Nanobody design against ribosomal RNA small subunit methyltransferase D

Target sequence, from a Gammaproteobacteria bacterium: MSAMGGSMDKIIVLDLFSGSGALGLEALSRGASSAVFVEQDRGALSILRGNIELLGAWDKCMVVEDDVFHYLDGNREVFDLALADPPYGTSASVSLVSFFLQKPFARELWLEHRWGEELGTPDIARTRRYGDTALTTLAT

Starting nanobody sequence: EVQLVESGGGLVQAGGSLRLFCAASGFISDRSLSAWLRQAPGKRREWVALIQGNGNTKYADSVKDRFTISRDNAKNTVSLQMNSLKPEDTAIYFCARLDDERRFLWGQGTQVTVSS

The site was a hydrophobic patch on the target's strands, including Ile12, Val36 and Met62, bordered by Tyr71, Gly74 and charged residues such as Asp66, Arg76, Glu77 and Asp80. All three nanobody CDRs and part of the framework met it. Residues are numbered sequentially along each chain, without an antibody numbering scheme. All structures and binding effects here were computed, and none was measured.

Step 1 combined G53A, N56Q and L98I, and the mutant was predicted to bind far less avidly than the starting design. No reliable complex emerged. Binder Leu98 in CDR3 had rested against target Ile12 and Glu77, while the two CDR2 residues had only grazed the surface. Isoleucine branches closer to the backbone and may have fitted poorly, but its effect was not isolated.

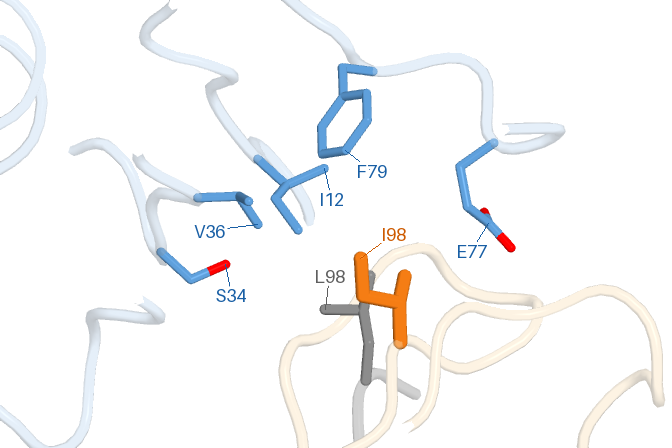
L98I near target Ile12, Val36 and Glu77, with the old side chain gray, the new one orange and target residues blue. Dashes in these pictures mark polar contacts in a single prediction; some don't hold up in repeat predictions, and the text doesn't count them.

Step 2, L50D with L98W, gave a large predicted affinity loss, again without a dependable pose. Aspartate put a charge where binder Leu50 had brushed hydrophobic target Val64, and tryptophan needed much more room beside target Ile12. Either could have disrupted the fit.

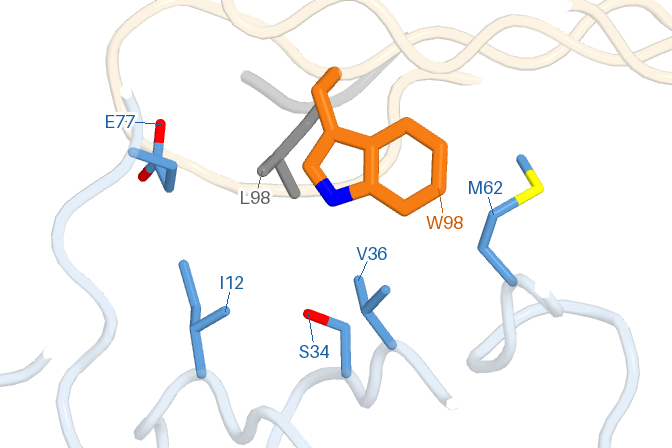
L98W near target Ile12, Val36 and Glu77.

When R31G, L33I and N56S were modeled in step 3, the complex was essentially unaffected, and the starting design stayed. Binder Gly31 gave up both packing and a like-charge approach to target Arg76, effects that may have cancelled. Ile33 only skimmed target Val36, where leucine had packed, and position 56 remained marginal.

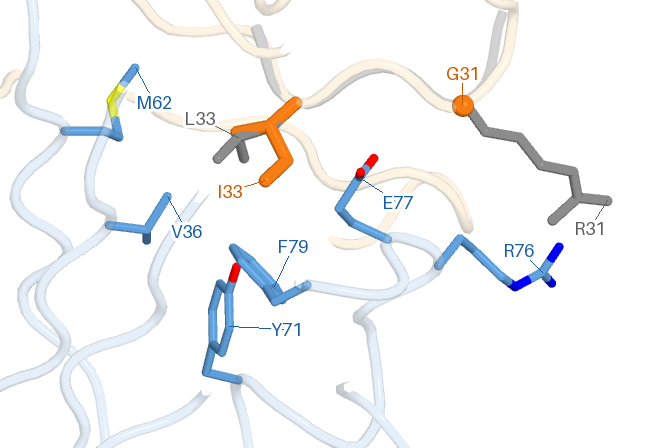
L33I and R31G near target Val36, Arg76 and Glu77.

In step 4, S32R with N54G was predicted to benefit binding and became the running best. Binder Ser32 had lacked a steady partner, whereas arginine packed against target Glu77 and formed a salt bridge with it. Gly54 lost asparagine's packing but kept the backbone hydrogen bond to target Gly74. Binder Arg31 also no longer crowded the positive charge of target Arg76. Better charge matching plausibly explained the pair's gain.

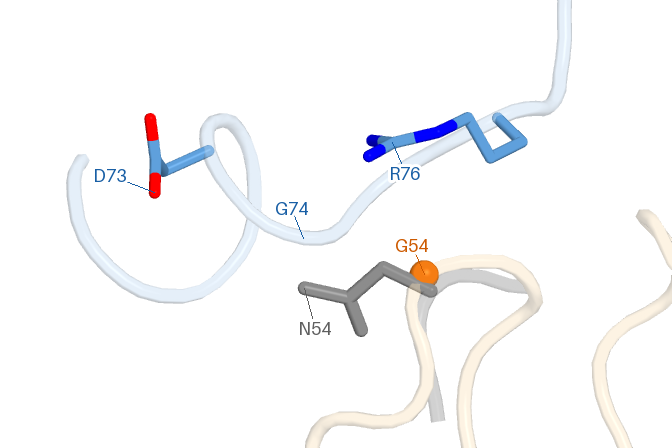
N54G near target Asp73, Gly74 and Arg76.

Step 5 introduced L33I and K58H, which were predicted to strengthen binding and were carried forward. Binder His58 traded lysine's salt bridge with target Asp66 for a hydrogen bond and added packing on Val64, so a polar ring apparently suited this mixed surface. Ile33 lost leucine's packing on target Met62, while framework Trp47 gained packing and a hydrogen bond to the backbone of target Cys61. Neither mutation could be credited alone.

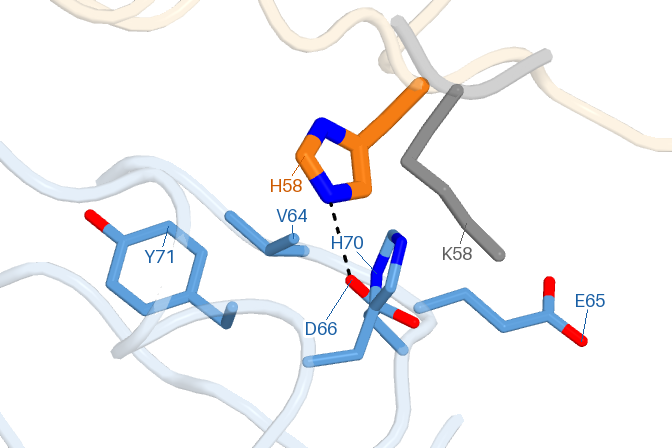
K58H near target Val64, Asp66 and Tyr71.

The step 6 variant, with R31Y, H58N and F104H, was judged a severely impaired binder in the prediction. Binder Tyr31 lost touch with target Arg76, while Asn58 preserved histidine's contacts. His104 stayed against target Lys60 and Met62 and hydrogen-bonded to Ser34, but binder Ala35 and Leu37 came off Met62. A more polar ring may have served this hydrophobic patch less well than phenylalanine.

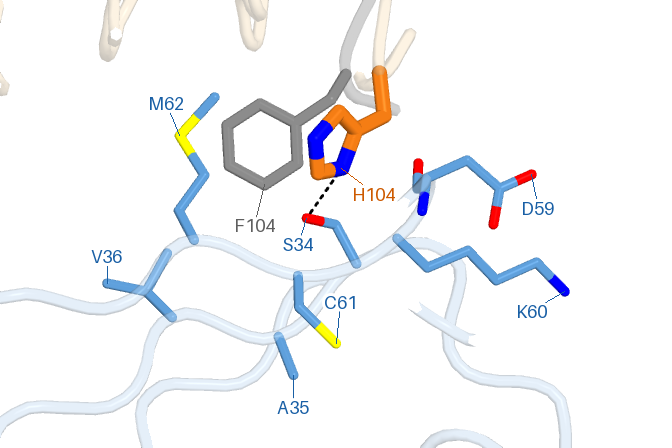
F104H near target Ser34, Lys60 and Met62.

Step 7 brought Q52F and R103Q, a mutant expected to bind much less avidly than the running best. Binder Phe52 still lay against target Tyr71 and Gly74 but could not make glutamine's hydrogen bond to the Tyr71 backbone. Position 103 was peripheral before and after, so the missing bond seemed the likelier cause.

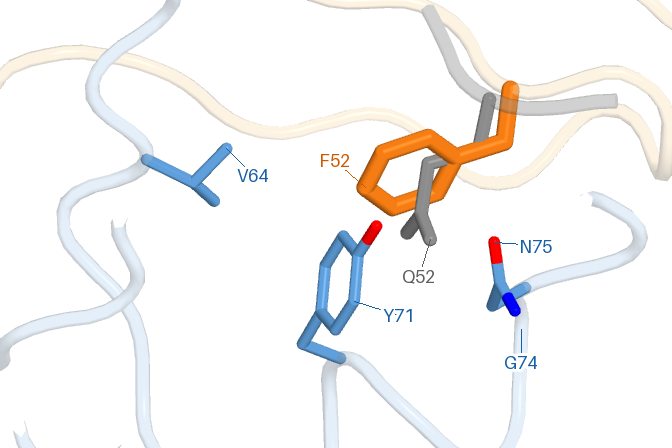
Q52F near target Tyr71 and Gly74.

Step 8, with A35T, G53Y and L98N, produced a steep fall in predicted affinity and no trustworthy pose. The mutations enlarged binder Ala35, which had sat against target Met62, added a bulky ring near target Arg76, and replaced Leu98 with a polar residue beside target Ile12. Crowding or lost hydrophobic contact could have been responsible.

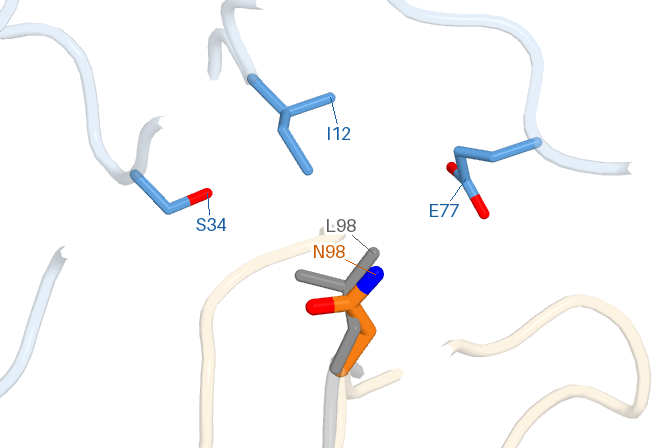
L98N laid onto the earlier design's pose, near target Ile12, Ser34 and Glu77.

With D30S, N56T and D99T in step 9, the modeled complex was stabilized, giving a new running best. Binder Thr56 packed on target Gly74, which asparagine had only brushed. Ile33 gained a backbone hydrogen bond to target Glu77 and His58 reached target Tyr71, although Gly54 lost its hydrogen bond and Arg31 and Arg32 lost packing. Positions 30 and 99 had no steady contacts before or after, so any benefit from removing their negative charges was presumably indirect.

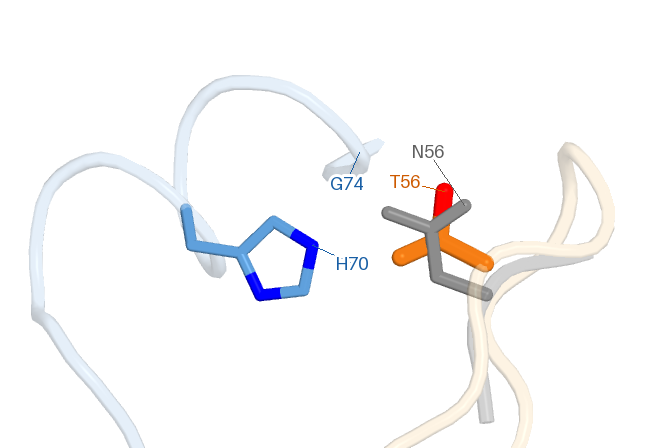
N56T near target His70 and Gly74.

In step 10, L50I, G53R and A96V were computed to harm binding. Binder Ile50 extended its packing from target Met62 to Val64, Arg53 formed a salt bridge with target Glu77, and Val96 remained marginal. However, Ile33 lost its backbone bond to Glu77, and Trp47 left target Arg49 and Ile52. The new contacts may have come at the expense of the overall fit.

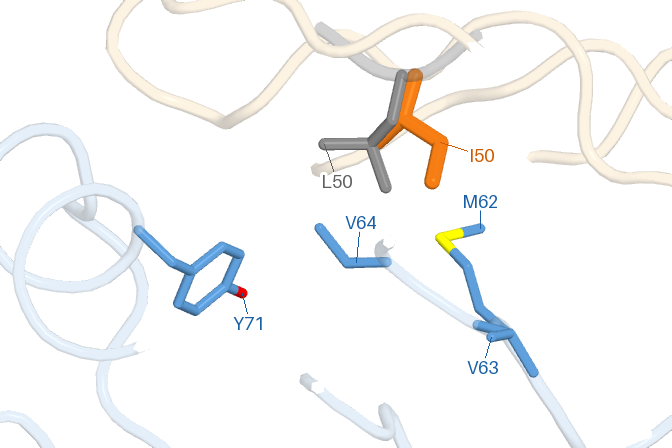
L50I near target Met62 and Val64.

Step 11 tried R31A, T56D and Y59I, which on this prediction would weaken binding. Binder Asp56 still packed on target Gly74, and positions 31 and 59 gave up only glancing contacts. These local changes explained little, though Ile33's bond to target Glu77 and Arg102's packing on target Ile11 both disappeared.

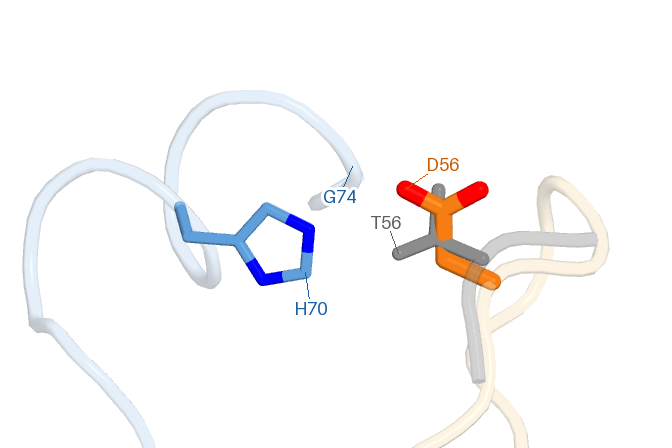
T56D near target His70 and Gly74.

For step 12, R31E with I33Y, the computed verdict was a greatly impaired binder. Binder Glu31 formed a salt bridge with target Arg76. Tyr33 packed on target Val36, Tyr71, Glu77 and Phe79 and hydrogen-bonded to Tyr71 and Asn75, but lacked isoleucine's backbone bond to Glu77. The richer contacts did not account for so large a loss.

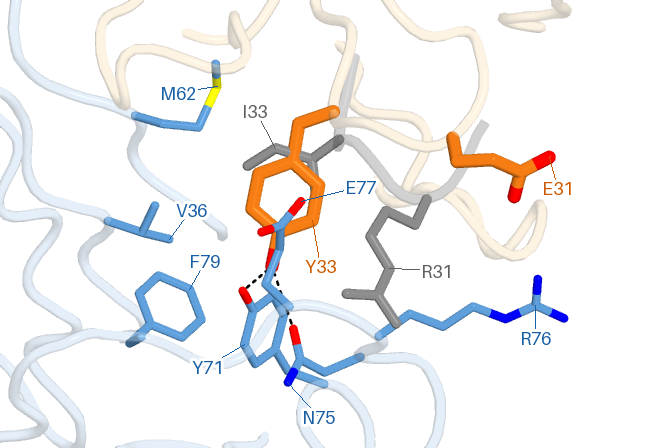
I33Y and R31E near target Val36, Tyr71, Arg76 and Glu77.

The R31K, R32Y and F104T mutant of step 13 was expected to bind far less tightly than the running best. Binder Lys31 stayed peripheral, and Tyr32 replaced the salt bridge to target Glu77 with packing alone. Thr104 hydrogen-bonded to target Ser34 but lost phenylalanine's packing there and on Lys60 and Met62. Giving up a charge pair and a hydrophobic anchor together probably drove the drop.

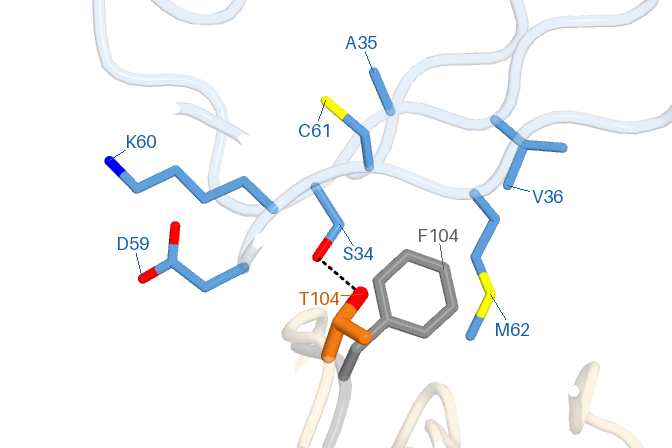
F104T near target Ser34, Lys60 and Met62.

Step 14 paired Q52N with T56Y, for a loss in predicted affinity. The shorter binder Asn52 bonded to the backbone of target Gly74 instead of Tyr71 and no longer packed on either. Tyr56 reached target Asp66 and Tyr71, but Ile33 lost its bond to target Glu77. Position 52 appeared to need glutamine's length as well as its amide.

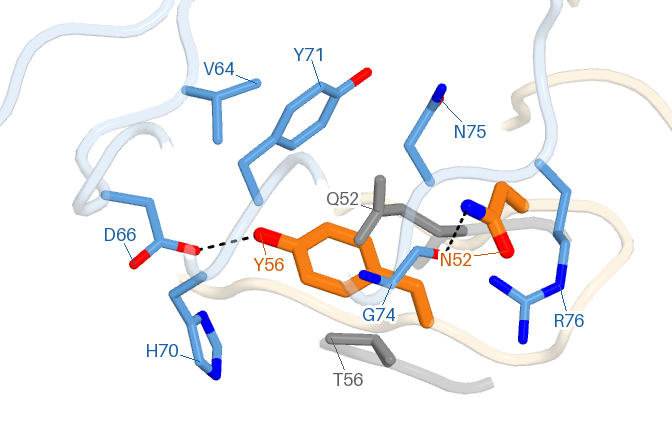
Q52N and T56Y near target Asp66, Tyr71 and Gly74.

When A35P and T57Y were modeled in step 15, the complex was destabilized. Binder Pro35 packed on target Met62 as alanine had, and Tyr57 lost only a faint contact with target His70. The contacts offered little explanation, although proline may have strained the nanobody's backbone.

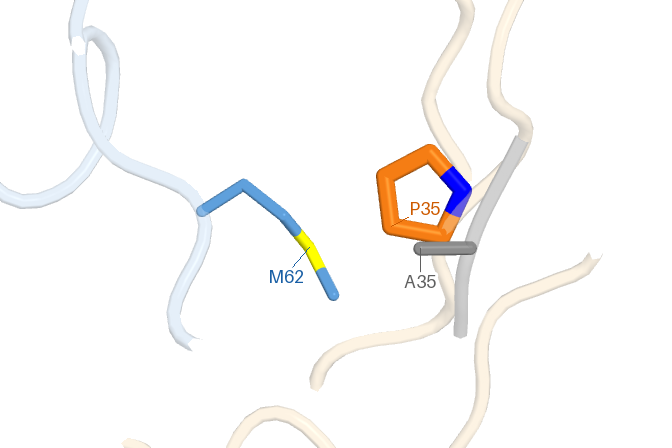
A35P near target Met62.

In step 16, I33W, R102G and F104Y were predicted to be very harmful, leaving no credible pose. Glycine removed the binder Arg102 side chain, which had packed on target Ile11 and Ile12 and formed a salt bridge with Asp80. The other mutations added bulk at position 33 and a hydroxyl to the ring beside target Met62. Any of these could have contributed.

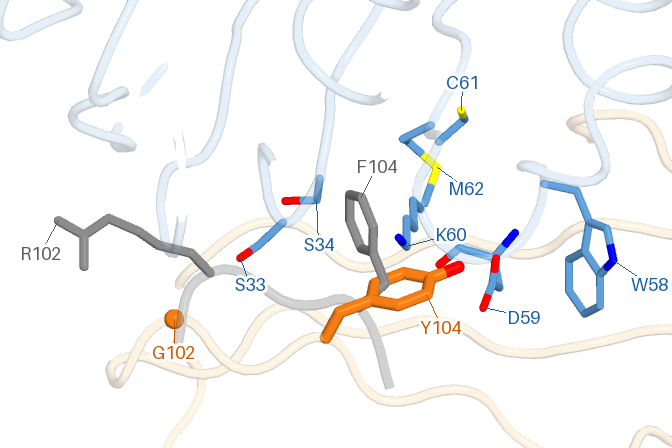
F104Y and R102G laid onto the earlier design's pose, near target Ser34, Lys60 and Met62.

The best design overall came from step 9 and carried D30S, S32R, L33I, N54G, N56T, K58H and D99T. It was predicted to bind far better than the start, with a confidently modeled interface.

Final sequence: EVQLVESGGGLVQAGGSLRLFCAASGFISSRRISAWLRQAPGKRREWVALIQGGGTTHYADSVKDRFTISRDNAKNTVSLQMNSLKPEDTAIYFCARLTDERRFLWGQGTQVTVSS

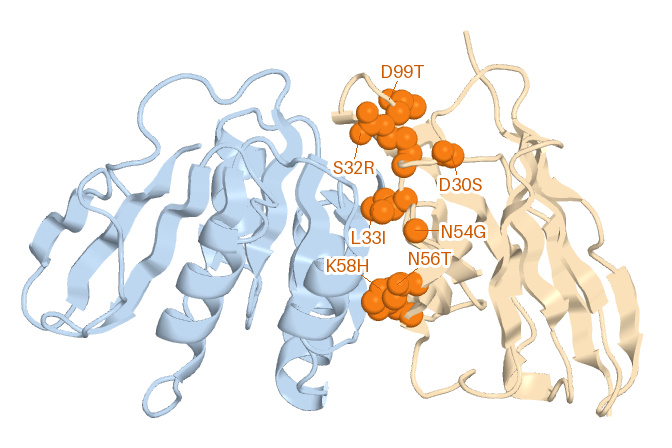
The final complex, with the target pale blue, the binder pale orange and side chains that differ from the start as orange spheres.

Although mutations were always tested in groups, the predictions favored a hydrophobic center with well-matched polar edges. At the center, that meant binder Leu98 against target Ile12, and Phe104, Leu50 and a small Ala35 around target Met62. Framework Trp47 and Trp106 added packing and hydrogen bonds to the backbones of target Cys61 and Asp59. At the edges, the predictions favored arginines at binder positions 32 and 102 for target Glu77 and Asp80, Gln52 for the target Tyr71 backbone, His58 for target Val64 and Asp66, and a compact Thr56 on target Gly74.

The predictions disfavored every variant that replaced binder Leu98, Phe104 or Gln52, enlarged Ala35 or Gly53, or put an aromatic ring at position 33, where an aliphatic side chain was preferred. Extra salt bridges and hydrogen bonds did not ensure better predicted binding, particularly when established contacts were lost in exchange.